# Reshaping an antibody against ribosome-binding factor A

The target is ribosome-binding factor A from Chloroflexota, a bacterial protein that helps the small ribosomal subunit mature. The site is mostly loops, rich in charged residues, beside a stretch of helix.

Target sequence: MARTREISKQRIQEGLHQVLADLLRLELRDERLQFVTITSVALDAALATAEVWVCAPAGKPNLQSKILAALDENSPLLRRELAARVRLRRIPALRFRWDPAPDHAAHMEDLIASLPDAHA

Starting antibody Fv: VH: QVQLQQSGPELVKPGASVKISCKASGYDFEDHSINWVKQRPGQGLEWIGRILLFFDDINYSEKFKGKATLTADKSSSTAYMHLSSLTSVDSAVYFCARRDASSDIEGAFAYWGQGTSVTVSS VL: DILLTQSPAILSVSPGERVSLSCRASQSVGNVLHWYQQRTNGSPRPLIKYATQSVSGIPSRFSGSGSGTDFTLNINSVESEDIADYFCQQGLSSPTTFGAGTKLELK

In silico complex, binder last:
Amino acid sequence: MARTREISKQRIQEGLHQVLADLLRLELRDERLQFVTITSVALDAALATAEVWVCAPAGKPNLQSKILAALDENSPLLRRELAARVRLRRIPALRFRWDPAPDHAAHMEDLIASLPDAHA
Amino acid sequence: QVQLQQSGPELVKPGASVKISCKASGYDFEDHSINWVKQRPGQGLEWIGRILLFFDDINYSEKFKGKATLTADKSSSTAYMHLSSLTSVDSAVYFCARRDASSDIEGAFAYWGQGTSVTVSS
Amino acid sequence: DILLTQSPAILSVSPGERVSLSCRASQSVGNVLHWYQQRTNGSPRPLIKYATQSVSGIPSRFSGSGSGTDFTLNINSVESEDIADYFCQQGLSSPTTFGAGTKLELK
């Protein structure tokens, strides 16, 4: 029972991560989110809430809070797009968290170098 | 209310440089990019580049690489465009502009400065 | 770069007439096409965004239609204050580009 739920939950988390990453990359229309990367997705036991961990280039004292606010503003759109792309009975609520790991600063520099050119 | 106030007209000789300012007010300056646009009579509008202040990221049109340099001073809420090695084709009105919302990077430019006329004469 | 071709270059009309201004893109821009008005010695201001969406505060006589490569700005009853240049802009592909404009004149 617990082992089977954990395997199923892990597959759902991987699917959500992939779809959310694609949505941010391809459907992103918010310039505050242009360099945001999803590092992981963690579902709660009830599959009602997904914690979505993010990072972006460091630089501004309040950048993290502004990015998280921008993600919250876009959450209804993201959930609507998830509903169209994933086969879940119920789309979990999204909770965005900042990933503070030092290794992510180096990783972010590599990811930014690989991203398409920014819109004008 | 959002305002973009540009520096005054410039009359310069060929080979000189000019630095145009664009002072922003009425919003959090760092939350929005500033775009620069050139207008010559009969030529319409040309996008020069933008400075994305949120990430300190700058993009230029290929045509203007080496001609224009975009900077900003966040403490004074002022964006700058430096134009170098001026020739007669650089005579134009230059605008700074901002989109309506950070959430809509494909959107229209809702806010424009009044324009800065640059005249290059021999 | 996506070329935007506007026609006619100059349009002379009487007050009260309905006018249509054309903008054609060299490749599809979807609906990411915006229309601007620029009065003499003024700055551009948006009229229509995303091909058909009215900008807040713009008179209802302005409307837009089209998608893909062919777009139209309509003014259903021209007023003297509408004397201006009108530009289209595509925002889909970098670099963003503008048409050369249509100059609207009253007879």
């Amino acid at each position: 029972m617990a082992r089977t739920r954990e395997i199923s939950k892990q597959r759902i988390q991987e699917g959500l991560h992939q779809v959310l990453a694609d949505l941010l990359r391809l459907e992103l229309r918010d310039e505050r989110l242009q360099f945001v990367t999803i590092t992981s997705v963690a579902l709660d036991a009830a599959l009602a809430t997904a914690e979505v961990w993010v990072c972006a280039p460091a630089g501004k004292p309040n950048l993290q809070s502004k990015i998280l606010a921008a993600l919250d503003e876009n959450s209804p759109l993201l959930r609507r797009e998830l509903a169209a792309r994933v086969r879940l009975r119920r789309i979990p609520a999204l909770r965005f968290r900042w990933d503070p790991a030092p290794d992510h600063a180096a990783h972010m520099e590599d990811l930014i170098a690989s991203l398409p050119d920014a819109h004008a | 209310q959002v305002q973009l106030q540009q520096s005054g007209p410039e009359l310069v000789k060929p080979g000189a440089s000019v630095k145009i300012s664009c002072k922003a007010s009425g919003y959090d300056f760092e939350d929005h990019s500033i775009n620069w646009v050139k207008q010559r009579p009969g030529q319409g509008l040309e996008w020069i580049g933008r400075i994305l202040l949120f990430f300190d990221d700058i993009n230029y049109s290929e045509k203007f690489k080496g001609k224009a340099t975009l900077t900003a001073d966040k403490s004074s809420s002022t964006a700058y465009m430096h134009l170098s090695s001026l020739t007669s084709v650089d005579s134009a009105v230059y605008f700074c502009a901002r989109r309506d919302a950070s959430s809509d990077i494909e959107g229209a430019f809702a806010y424009w400065g009044q324009g800065t006329s640059v005249t290059v004469s021999s | 770069d996506i070329l935007l071709t506007q026609s006619p270059a100059i349009l002379s009309v009487s007050p009260g007439e309905r006018v249509s201004l054309s903008c054609r893109a060299s490749q599809s821009v979807g609906n990411v096409l915006h229309w601007y008005q620029q009065r003499t010695n003024g700055s551009p201001r948006p009229l229509i965004k995303y091909a058909t969406q009215s900008v807040s505060g713009i008179p209802s006589r302005f409307s837009g239609s089209g998608s893909g490569t062919d777009f139209t700005l309509n003014i259903n009853s021209v007023e003297s204050e509408d004397i201006a240049d009108y530009f289209c802009q595509q925002g889909l592909s970098s670099p963003t580009t503008f048409g050369a404009g249509t100059k609207l004149e009253l007879k």

All structures and binding outcomes here are computed predictions, not measurements. Numbering runs sequentially along each chain. Each mutant is made from, and compared with, the parent: the best design so far.

Initially, heavy-chain Asp28 and Asp31 form salt bridges with target Lys66. Heavy-chain Phe54 and Phe55 lie against target Leu63 and Ile67, while CDR-H3 follows the target loop from Arg29 to Arg32.

## Mutant 1

What do heavy-chain Asn59Leu and Glu106Ala do?

Result: The pair is predicted to be harmful. Asn59 only grazes target Ala118, whereas Glu106 packs against target Arg29 and forms a salt bridge. Alanine may be too short to cover that arginine, but the mutant has no reliable pose to check.

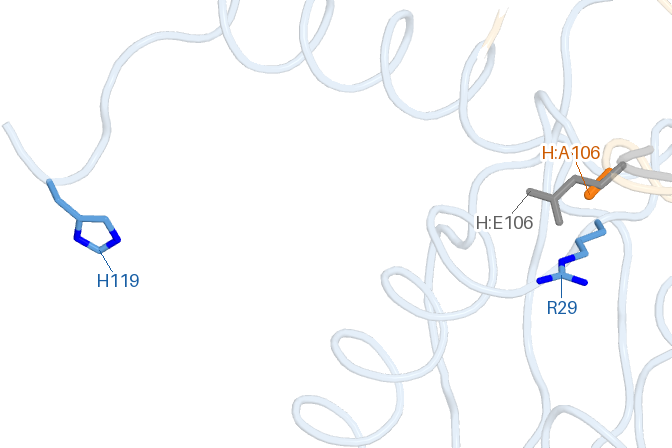
Heavy-chain Glu106Ala, old side chain gray and new orange, with target Arg29 and His119 in blue. These views use one predicted model apiece and draw its polar contacts as dashes; the text goes by what most predictions agree on, which may be fewer bonds.

## Mutant 2

How do heavy-chain Leu53Glu and Ser102His fare?

Result: They are predicted to be harmful. In the parent, Leu53 hydrogen-bonds through its backbone to target Lys60, and Ser102 meets target Glu31 and Arg32. The mutant cannot be placed confidently, leaving the cause open.

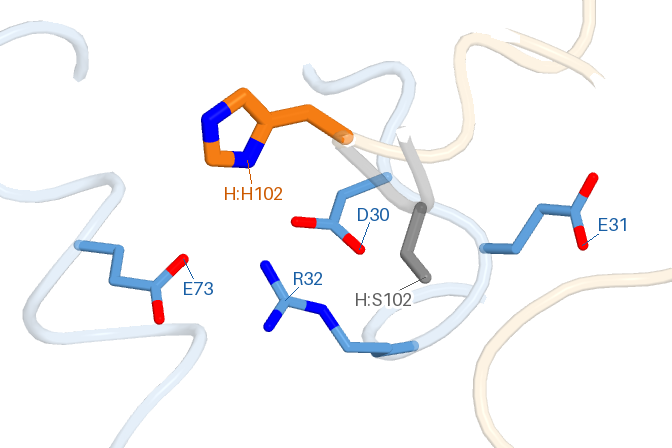
Heavy-chain Ser102His near target Asp30, Glu31 and Arg32.

## Mutant 3

What about heavy-chain Phe54Leu, Ser103His and Ile105Gly?

Result: Predicted to be helpful, all three enter the parent. Leu54 keeps target Arg32, Leu63 and Lys66 but releases Ile67. His103 rests against target Asp30, which serine hardly reaches. Gly105 loses isoleucine's packing yet retains the backbone hydrogen bond to target Arg29. Two hydrogen bonds disappear elsewhere, so the contacts do not readily explain the gain.

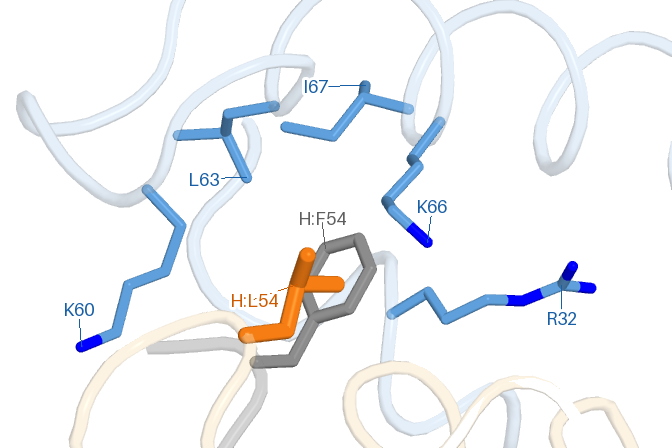
Heavy-chain Phe54Leu among target Arg32, Leu63, Lys66 and Ile67.

## Mutant 4

What follows from heavy-chain Ser33Glu and Arg50Tyr?

Result: The predicted effect is very harmful. No dependable pose emerges. Ser33 hydrogen-bonds to target Glu31 in the parent, so adding an acid there while removing a nearby positive charge plausibly causes repulsion.

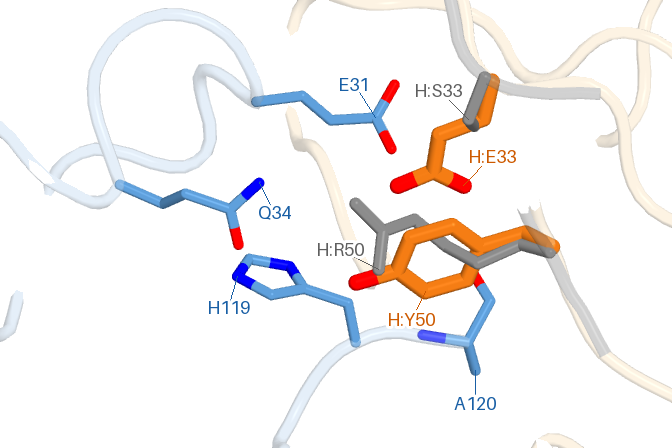
Heavy-chain Ser33Glu and Arg50Tyr laid onto the parent's pose, near target Glu31 and Gln34.

## Mutant 5

What does heavy-chain Glu106Leu do alone?

Result: It is predicted to be helpful and is carried forward. Leucine gives up the salt bridge with target Arg29 but still packs against it, suggesting that covering the arginine matters more than pairing its charge. Other contacts rearrange, with new salt bridges from heavy-chain Glu30 to target Lys66 and heavy-chain Arg99 to target Glu31.

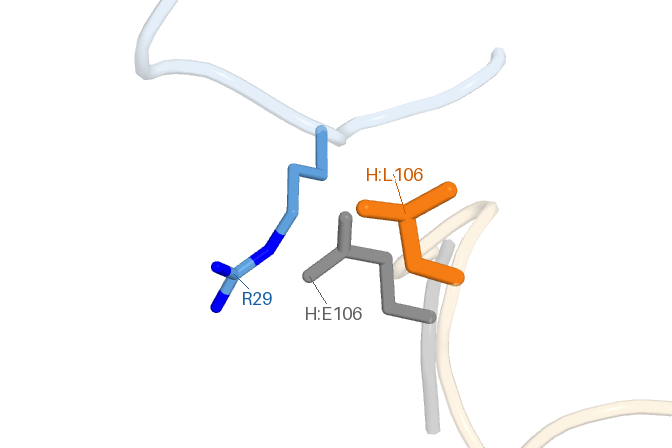
Heavy-chain Glu106Leu beside target Arg29.

## Mutant 6

How does heavy-chain Gly105Arg compare?

Result: It is predicted to be harmless but no improvement, so the parent stays. Arginine keeps the backbone bond to target Arg29 and adds packing there. Elsewhere, gained hydrogen bonds may be offset by lost salt bridges to target Glu31 and Lys66.

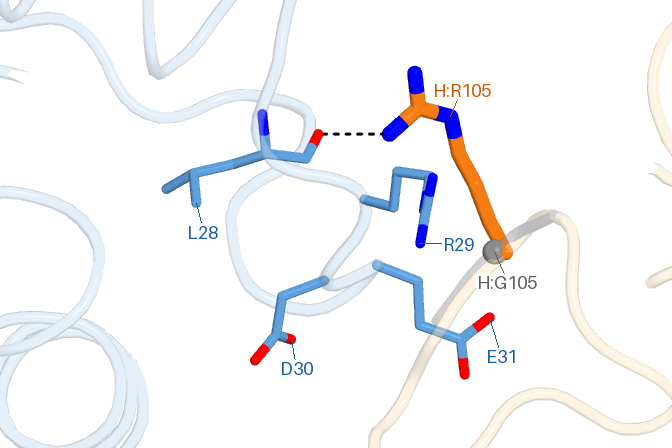
Heavy-chain Gly105Arg along target Leu28 to Glu31.

## Mutant 7

What happens with heavy-chain Glu30Gly, Phe55Met and Asp57Ile?

Result: The set is predicted to be very harmful. Gly30 loses the salt bridge to target Lys66, and Met55 releases target Arg32 and Phe35, although Ile57 still touches the latter. The pose shifts, and no single substitution can be blamed.

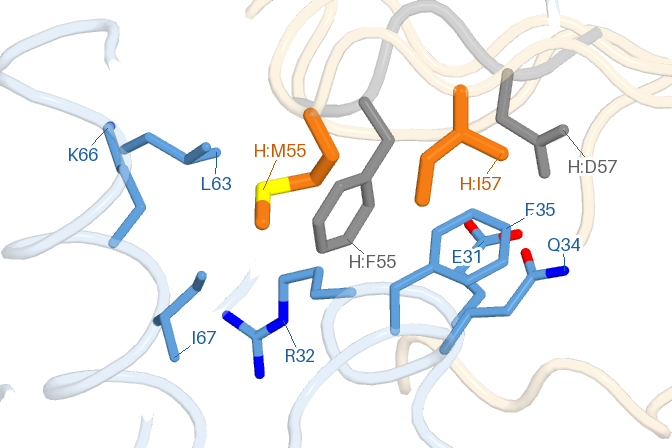
Heavy-chain Phe55Met and Asp57Ile with target Arg32, Phe35, Leu63 and Ile67.

## Mutant 8

What is the effect of heavy-chain Leu52Phe?

Result: This substitution is predicted to be harmful. The ring keeps target Glu31 and reaches Arg32, but heavy-chain His103 loses contacts with both as Ser102 takes them up. Heavy-chain Glu30 also loses its salt bridge. The extra bulk may unsettle CDR-H3.

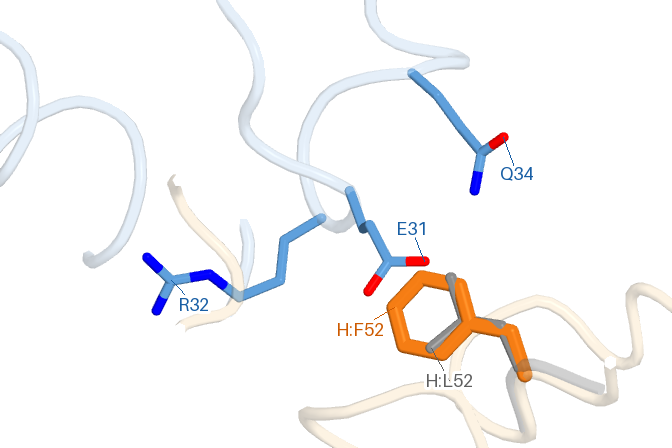
Heavy-chain Leu52Phe near target Glu31, Arg32 and Gln34.

## Mutant 9

What do heavy-chain Ser33Glu and Asp57Ser change?

Result: They are predicted to be severely harmful. The antibody adopts a different pose, in which the substituted residues leave target Glu31 and Phe35 and merely brush another surface. Repulsion between heavy-chain Glu33 and target Glu31 is again plausible.

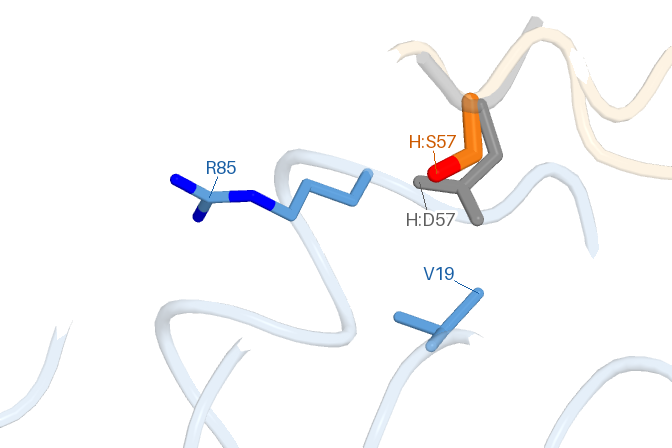
Heavy-chain Asp57Ser near target Val19 and Arg85, with the parent laid onto the new pose.

## Mutant 10

What if heavy-chain Leu52Phe and Gly105Arg are combined?

Result: Together they are predicted to be helpful, though neither is alone, and this becomes the parent. Phe52 adds packing against target Arg32, and Arg105 against target Arg29. Both contacts occur in the single mutants, so they do not explain why the pairing works.

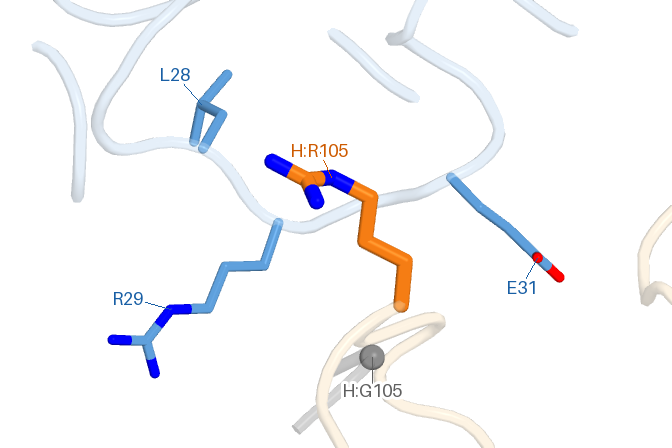
Heavy-chain Gly105Arg beside target Leu28, Arg29 and Glu31.

## Mutant 11

How do heavy-chain Asp28Phe and Ser33Asn perform?

Result: A very harmful effect is predicted. Phe28 forfeits the salt bridge to target Lys66 and finds no lasting replacement, while Asn33 still hydrogen-bonds to target Glu31. The lost charge pair is a likely contributor, though asparagine's size could also matter.

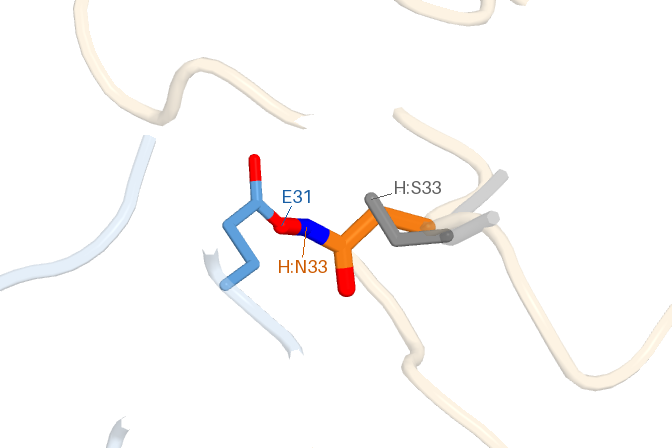
Heavy-chain Ser33Asn beside target Glu31.

## Mutant 12

What comes of heavy-chain Leu54Phe, His103Ser and Asp104Arg?

Result: The trio is predicted to be very harmful, and its pose is uncertain. The first two restore starting residues that face target Leu63 and Asp30, respectively. Asp104 lies against target Arg29, so arginine there may bring like charges together.

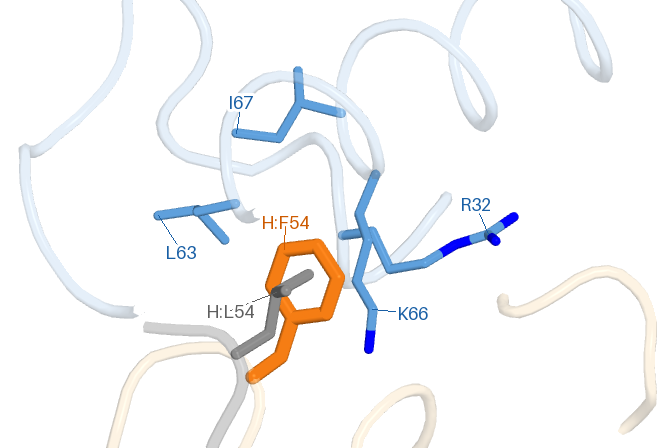
Heavy-chain Leu54Phe with target Arg32, Leu63, Lys66 and Ile67.

## Mutant 13

What about heavy-chain Leu53Phe and Phe55Leu?

Result: The exchange is predicted to be helpful and joins the parent. Phe53 packs against target Lys60, which leucine scarcely touches; a ring plausibly suits lysine's hydrocarbon stem. Leu55 leaves target Arg32, Leu63 and Ile67, keeping Phe35 and adding Gln34. Heavy-chain Glu30 also gains a hydrogen bond to target Asn62. Either substitution could drive the gain.

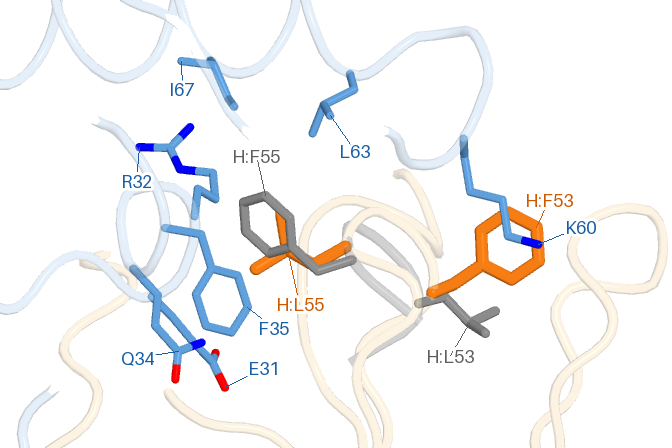
Heavy-chain Leu53Phe and Phe55Leu with target Gln34, Phe35, Lys60 and Leu63.

## Mutant 14

What do heavy-chain Arg50Asn and Asp104Trp bring?

Result: They are predicted to be highly harmful. Asn50 loses the salt bridge to target Glu31, and heavy-chain Arg99 loses its own as the pose shifts. Trp104 packs against target Glu31 and Gln34, apparently a poor trade for those charge pairs.

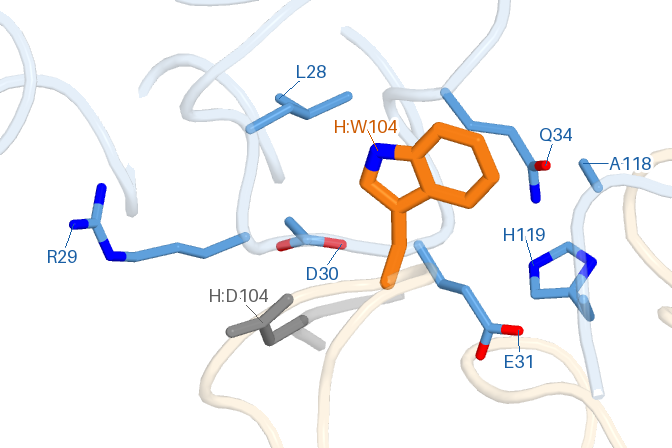
Heavy-chain Asp104Trp near target Arg29, Glu31 and Gln34, with the parent laid onto the new pose.

## Mutant 15

How do heavy-chain Ser33Lys, Leu54His and Asp104Ala fare?

Result: This combination is predicted to be very harmful, with no trustworthy pose. Lysine may be too long for serine's place beside target Glu31, despite its complementary charge. Histidine may suit target Leu63 poorly, and alanine offers target Arg29 less surface.

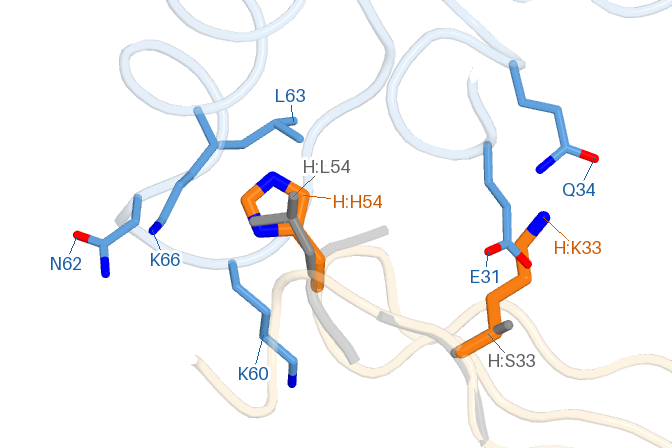
Heavy-chain Ser33Lys and Leu54His laid onto the parent's pose, near target Glu31, Leu63 and Lys66.

## Mutant 16

What happens with heavy-chain Glu30Asp, Asp56Asn and Arg99Leu?

Result: They are predicted to be harmless, leaving binding about level, and are not kept. Asp30 retains the hydrogen bond to target Asn62, and Asn56 trades a salt bridge with target Lys60 for a hydrogen bond. Leu99 loses the bridge to target Glu31, perhaps tolerated because heavy-chain Arg50 supplies another.

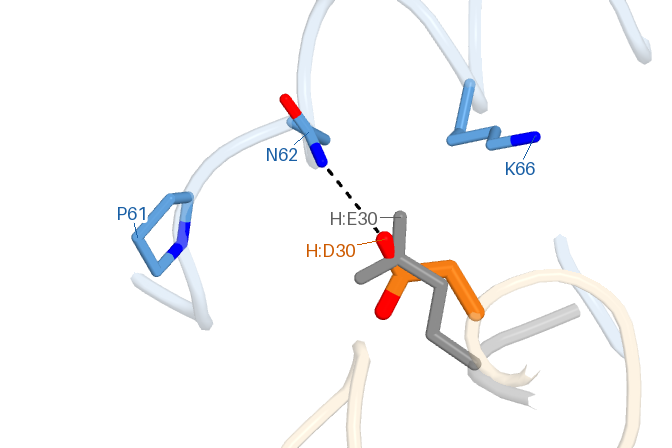
Heavy-chain Glu30Asp near target Pro61, Asn62 and Lys66.

## Which design leads overall?

Mutant 13 is predicted to bind far better than the start. It carries heavy-chain Leu52Phe, Leu53Phe, Phe54Leu, Phe55Leu, Ser103His, Ile105Arg and Glu106Leu.

Final sequence: VH: QVQLQQSGPELVKPGASVKISCKASGYDFEDHSINWVKQRPGQGLEWIGRIFFLLDDINYSEKFKGKATLTADKSSSTAYMHLSSLTSVDSAVYFCARRDASHDRLGAFAYWGQGTSVTVSS VL: DILLTQSPAILSVSPGERVSLSCRASQSVGNVLHWYQQRTNGSPRPLIKYATQSVSGIPSRFSGSGSGTDFTLNINSVESEDIADYFCQQGLSSPTTFGAGTKLELK

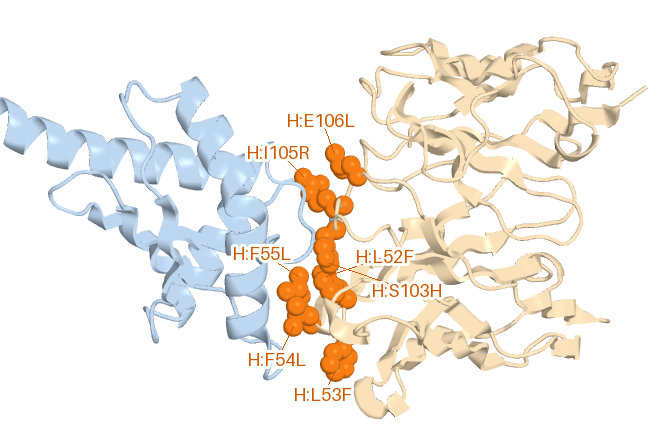
The final complex, target pale blue and binder pale orange, with side chains changed from the start as orange spheres.

## What does this target want from a binder?

The predictions favor acids at heavy-chain 28, 30 and 31 around target Lys66, and a small hydrogen-bonding residue at heavy-chain 33, with arginine at 50, facing target Glu31.

In CDR-H2, they favor phenylalanines at 52 and 53 against target Arg32 and Lys60, and leucines at 54 and 55 against target Leu63 and Phe35. Heavy-chain Phe52 helps only alongside Arg105. In CDR-H3, they favor backbone bonds from His103 and Arg105 to the target loop, with Leu106 covering target Arg29. Light-chain Tyr50 and Ser94 add hydrogen bonds to target Arg29 and Ala118.

They disfavor enlarging or charging heavy-chain Ser33 and replacing heavy-chain Asp28, Arg50 or Asp104, although each warning comes from mutants with several substitutions.